Mutational analysis of a minibinder against a phage AAA domain protein

The binder covered a largely helical surface of an AAA domain containing protein from an uncultured Caudovirales phage. This surface combined a hydrophobic patch with lysines and acidic residues around its edges. All structures and binding outcomes described here came from computational prediction, and none was measured.

Target sequence: MKIGISGAQSVGKTTLLNALRSEKCFWGYSIRNEVTRSVKALGININESGSDISQQLIMKEHIYNLVMFDNMITDRTSLDGLVYTKWLYDKGKVTEECYLEVIDVFKKTVGMYDYLFYIAPEFPIEDDGVRSVSEQWQNEIVDIFEGTILDFGFKVVRVSGSVRERVNTILKTIGEIE

Starting binder, a 63-residue minibinder: MTEKEKMKKLLEKSKNLSDFLDLIEKLKKFRKEKKNSDSSEDDYLTDEEMDELFREYLKKSAQ

Helix 2 of the binder lay along target residues K60, I63, V67 and M68 and reached E101, V105 and K108. Helix 3 covered target Y64, E61 and F69 and extended to R32, L42 and I44. All mutations were in the binder, and each variant was compared with its parent, the best design at that point.

1. After K32E and M50A, the predicted affinity was about the same. Binder M50 had packed against target Y64, M68 and F69, whereas alanine made only a backbone hydrogen bond to Y64. Position 32, previously without a steady contact, now placed an acid near target D70. The contacts did not explain why these apparent costs were tolerated. The parent was retained.

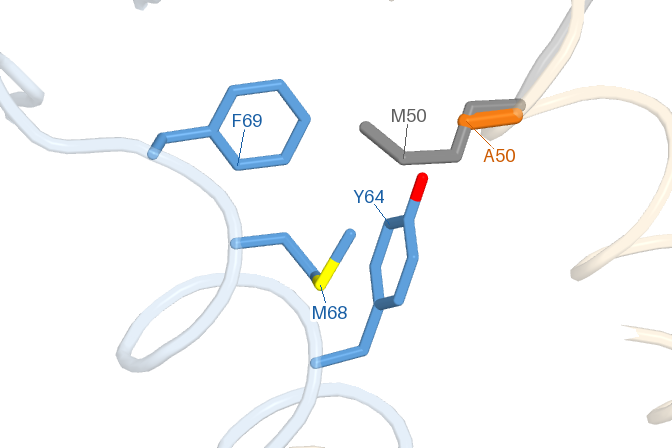
M50A beside target Y64, M68 and F69, with the old side chain in gray, the new one in orange and target residues in blue. The close-ups each come from a single predicted structure, whose polar contacts are dashed; the text counts only contacts that most of the models share.

2. The combination of L17S, F20R, I24N and D47H was predicted to be highly detrimental to binding. The variant could not be placed reliably on the target. In the parent, L17, F20 and I24 had formed a greasy face against target M59, K60, I63, V67 and M68, while D47 touched target F69. Making that face polar probably removed much of the hydrophobic burial.

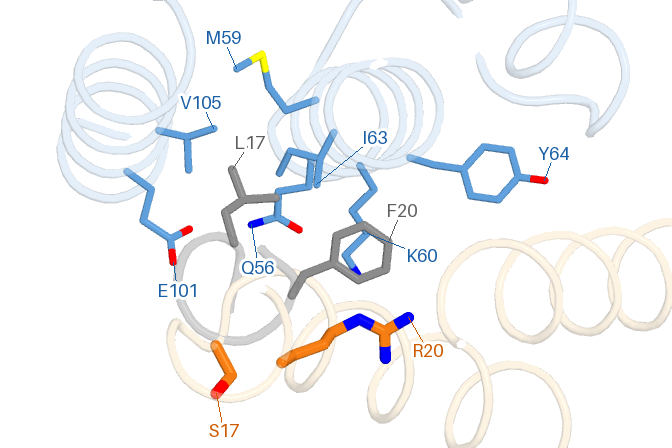
L17S and F20R laid onto the parent's pose, near target M59, K60, I63 and E101.

3. I24L with S40P rendered the binder more potent in the prediction. Leucine kept the isoleucine's contacts with target I63, V67 and M68 and added Y64, although neighboring binder residues gave up some packing. Loop position 40 made no steady target contact as either residue. Leucine may have fitted the patch better, or proline may have stiffened the loop. Both mutations were carried forward in the new parent.

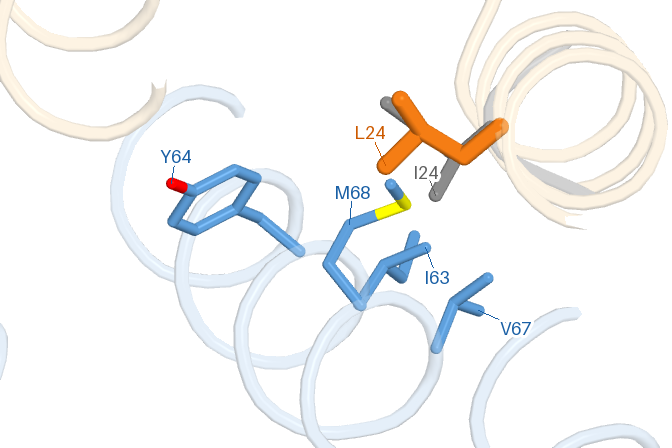
I24L among target I63, Y64, V67 and M68.

4. For L27V, Y57L, L58F and A62K, the prediction was a sharp fall in affinity. The shorter V27 no longer reached target M68, and L57 lost the tyrosine's packing and hydrogen bond with target K60. Binder F58 gained packing on target S38, L42, L57 and E61, and K62 added a hydrogen bond to the target L42 backbone. These peripheral gains apparently did not offset the losses.

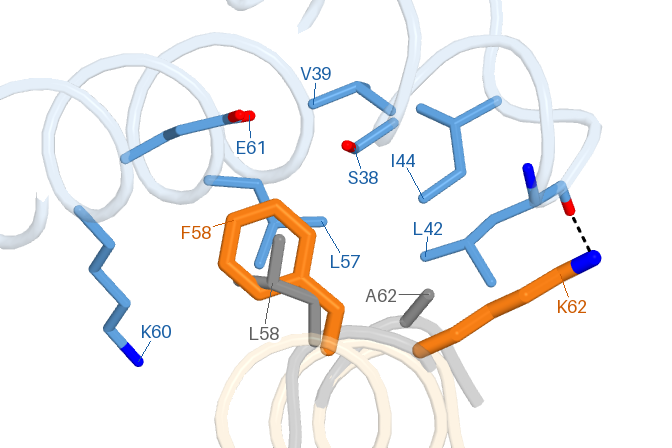
L58F and A62K near target S38, L42, I44, L57 and E61.

5. Introducing L17Y, S18P, E25L and F54W gave a steep decline in modelled binding. Binder Y17 kept the leucine's packing partners but traded a backbone hydrogen bond with target E101 for one to the Q56 backbone. P18 lost the serine's hydrogen bond to target K108, and L25 only grazed target V67. W54 added packing on target K60 and a hydrogen bond to E61, yet other helix 3 contacts disappeared, suggesting that the larger rings fitted poorly.

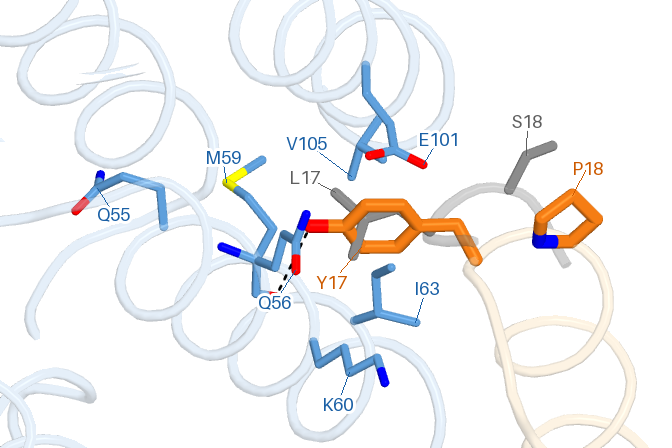
L17Y and S18P near target Q56, M59, K60, E101 and V105.

6. In the computational screen, L17M, S18G, L21V and D51Y were predicted to leave binding essentially unchanged. Binder M17 kept most of the leucine's contacts, G18 hydrogen-bonded to target K108 through its backbone, and V21 still touched target I63 but not K108. Y51 gave up the salt bridge with target R32 while forming hydrogen bonds to S38 and E61, which may have compensated. The parent stayed in place.

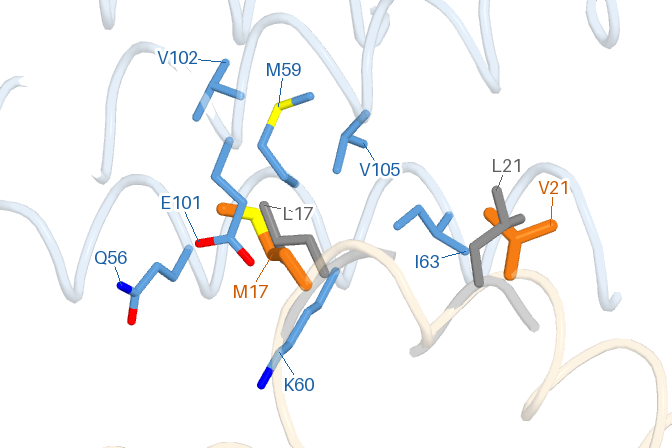
L17M and L21V near target M59, K60, I63 and E101.

7. After F20V, L24V, D51M and F54A, the predicted affinity was far lower. No dependable binding mode emerged. Three mutations shrank side chains that had covered target K60, E61, I63 and Y64, and the fourth removed the acid paired with target R32. Too little bulk probably remained to fill the center of the interface.

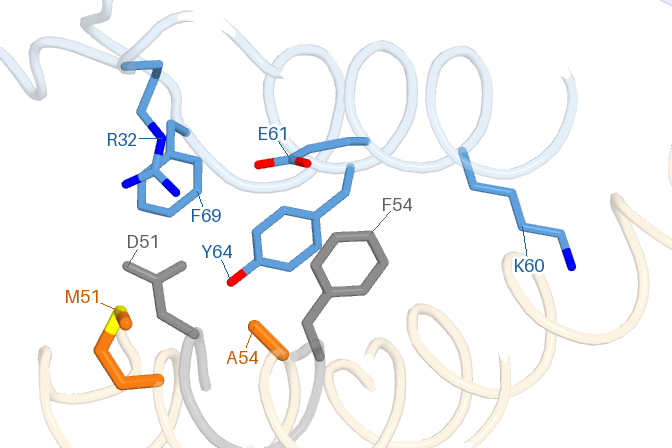
D51M and F54A laid onto the parent's pose, near target R32, E61 and Y64.

8. L21V, M50Q, F54Q and L58F together were predicted to be very damaging to binding. Again the model found no convincing placement. Binder M50 and F54 had both packed on target Y64, and polar glutamines were presumably poor partners for that ring. L21V, which shortened a contact residue on helix 2, had been tolerated in variant 6, and L58 had only brushed the target.

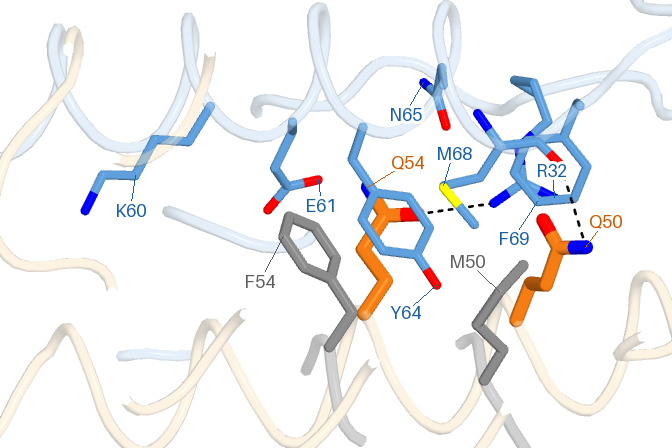
M50Q and F54Q near target E61, Y64, M68 and F69.

9. S18N, L23K, M50A and S61A made the binder less potent in the model. N18 kept the hydrogen bond to target K108 and added one to D104, while A50 again lost the packing on target Y64, M68 and F69. Position 23 stayed off the interface, and position 61 remained marginal. Because M50A had been tolerated in variant 1, the contacts offered no clear cause, although K23 may have disturbed the binder's own fold.

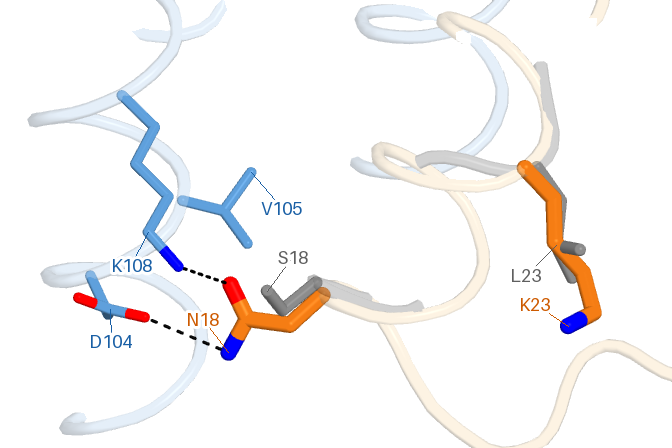
S18N and L23K, shown with target D104, V105 and K108.

10. With F20L, Y44I, F54L and Y57H, computed affinity weakened greatly. Binder L20 still packed on target K60 and I63, and L54 on target E61 and Y64. H57 kept the hydrogen bond to target K60 without the tyrosine's packing, and loop position 44 remained out of contact. Binder L24 lost its contact with target I63, but such modest changes hardly accounted for so large a drop.

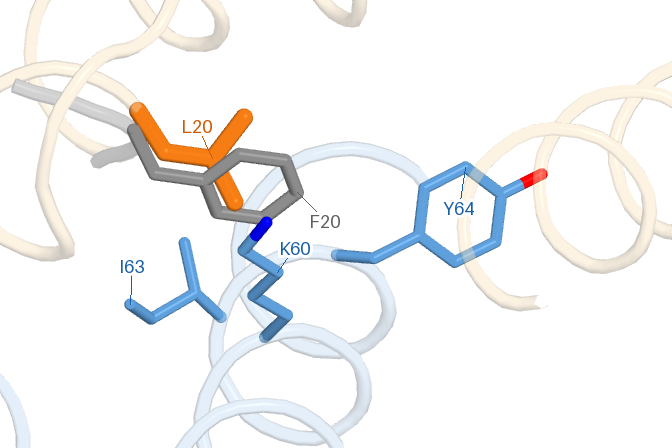
F20L beside target K60, I63 and Y64.

11. Introducing S18D and E25K produced no appreciable shift in predicted binding. Aspartate replaced the serine's hydrogen bond to target K108 with a salt bridge but also sat near the like-charged target D104, so attraction and repulsion may have cancelled. K25 kept the packing on target V67 and reached M112. Neither mutation was carried forward from this variant.

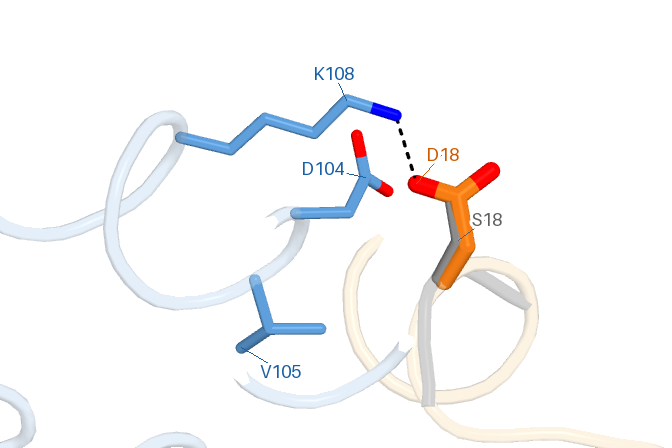
S18D near target D104, V105 and K108.

12. In the screen, S18W with D51Y was predicted to weaken binding severely. W18 packed on target I63 instead of bonding to K108, the binder shifted, and binder L17 lost its hold on target Q56, M59 and E101. Y51 made the same contacts as in variant 6, where it had been tolerated. The bulky tryptophan was therefore the likelier cause, though it was not tested alone.

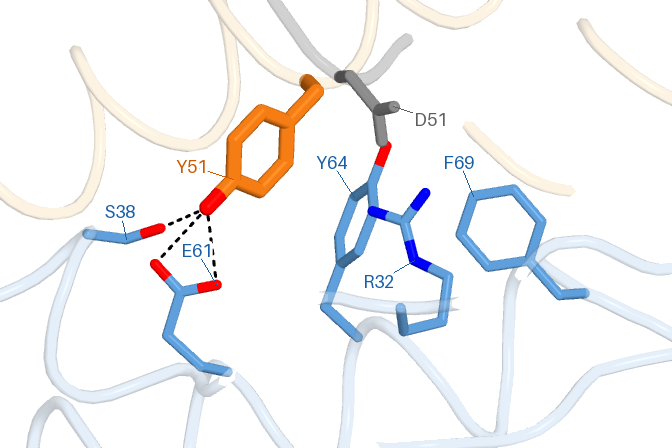
D51Y near target R32, S38, E61 and Y64.

13. After F20M, L24V, D51E and A62I, the expected affinity was much lower. The binder slid so that M20 occupied the site around target M59, E101 and V105 formerly held by binder L17. V24 touched target I63 and K108, leaving Y64, V67 and M68. E51 preserved the salt bridge with target R32, and I62 packed on target I44 and L57. Reduced bulk at positions 20 and 24 may have let helix 2 slip.

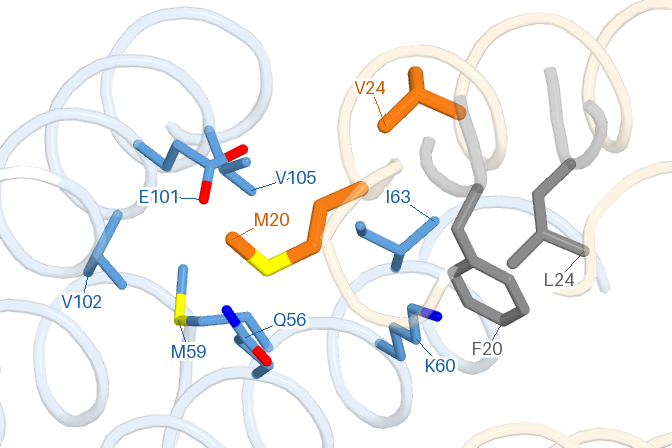
F20M and L24V, with the parent laid onto the variant's pose, near target M59, K60, I63, E101 and V105.

14. The combination of S18D, F20L, Y57H and S61A was predicted to be beneficial for binding. D18 formed the salt bridge with target K108, still near D104. L20 retained target K60 and I63, H57 hydrogen-bonded to K60, and A61 remained marginal. Binder L17 gained target I63 while losing Q56. No single mutation could be credited, but the presence of F20L and Y57H here suggested that F54L or Y44I had contributed to the drop in variant 10. All four mutations entered the new parent.

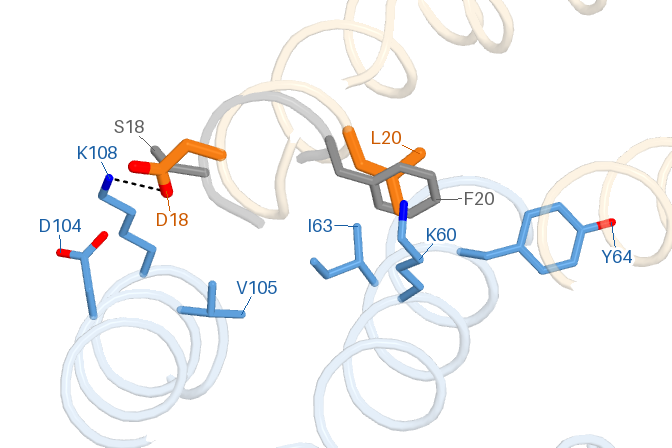
S18D and F20L near target K60, I63, D104 and K108.

15. M7I, L20R, E25L and D51S left the binder far less potent by prediction. R20 still packed on target K60 and I63 but brought a positive charge beside that lysine. S51 lost the salt bridge with target R32 and kept only a backbone hydrogen bond to Y64. L25 still touched target V67, and position 7 lost a faint contact with Y64. Repulsion together with uncompensated polar losses was a plausible explanation.

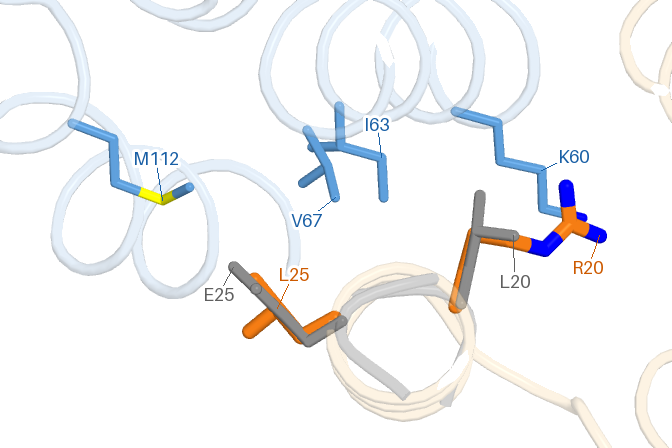
L20R and E25L near target K60, I63, V67 and M112.

16. For L27S, K28Y, M50H and F54Y, the model indicated a major loss of affinity. It yielded no trustworthy complex. In the parent, K28 had paired with target D70 and bonded to the V67 backbone, while L27, M50 and F54 together covered target Y64, M68 and F69. Removing the salt bridge while adding polar groups over this hydrophobic patch was probably too costly.

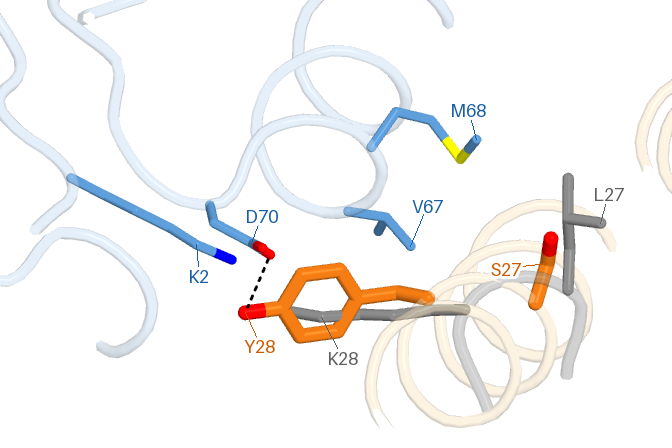
K28Y and L27S near target K2, V67, M68 and D70.

The best design overall was variant 14, which carried S18D, F20L, I24L, S40P, Y57H and S61A. It was predicted to bind better than the starting design, with a confidently modelled interface.

Final sequence: MTEKEKMKKLLEKSKNLDDLLDLLEKLKKFRKEKKNSDSPEDDYLTDEEMDELFREHLKKAAQ

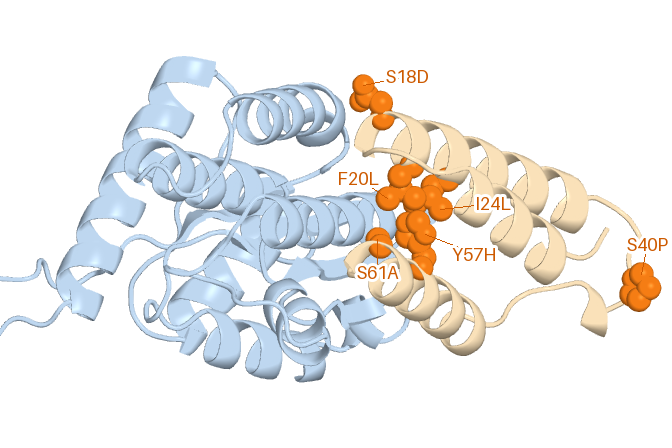
The final complex, with the target in pale blue, the binder in pale orange and side chains that differ from the start as orange spheres.

Overall, the predictions favored a continuous hydrophobic face on helix 2, with leucines at binder positions 17, 20, 21, 24 and 27 covering target M59, I63, V67, M68 and the aliphatic part of K60. On helix 3, they favored keeping F54 against target Y64. Every variant that replaced it fared far worse, although it was never changed alone. Binder M50 extended this packing but appeared less essential.

Around the rim, the favored design paired binder D18 with target K108, K28 with target D70 and D51 with target R32, and kept a hydrogen bond from H57 to target K60. Position 18 also tolerated serine or glycine, and position 51 tolerated tyrosine in one combination. The predictions argued against variants with polar residues across the hydrophobic face, arginine at position 20, valine at both or either of positions 24 and 27, or proline or tryptophan at position 18, although each of these was seen only alongside other mutations.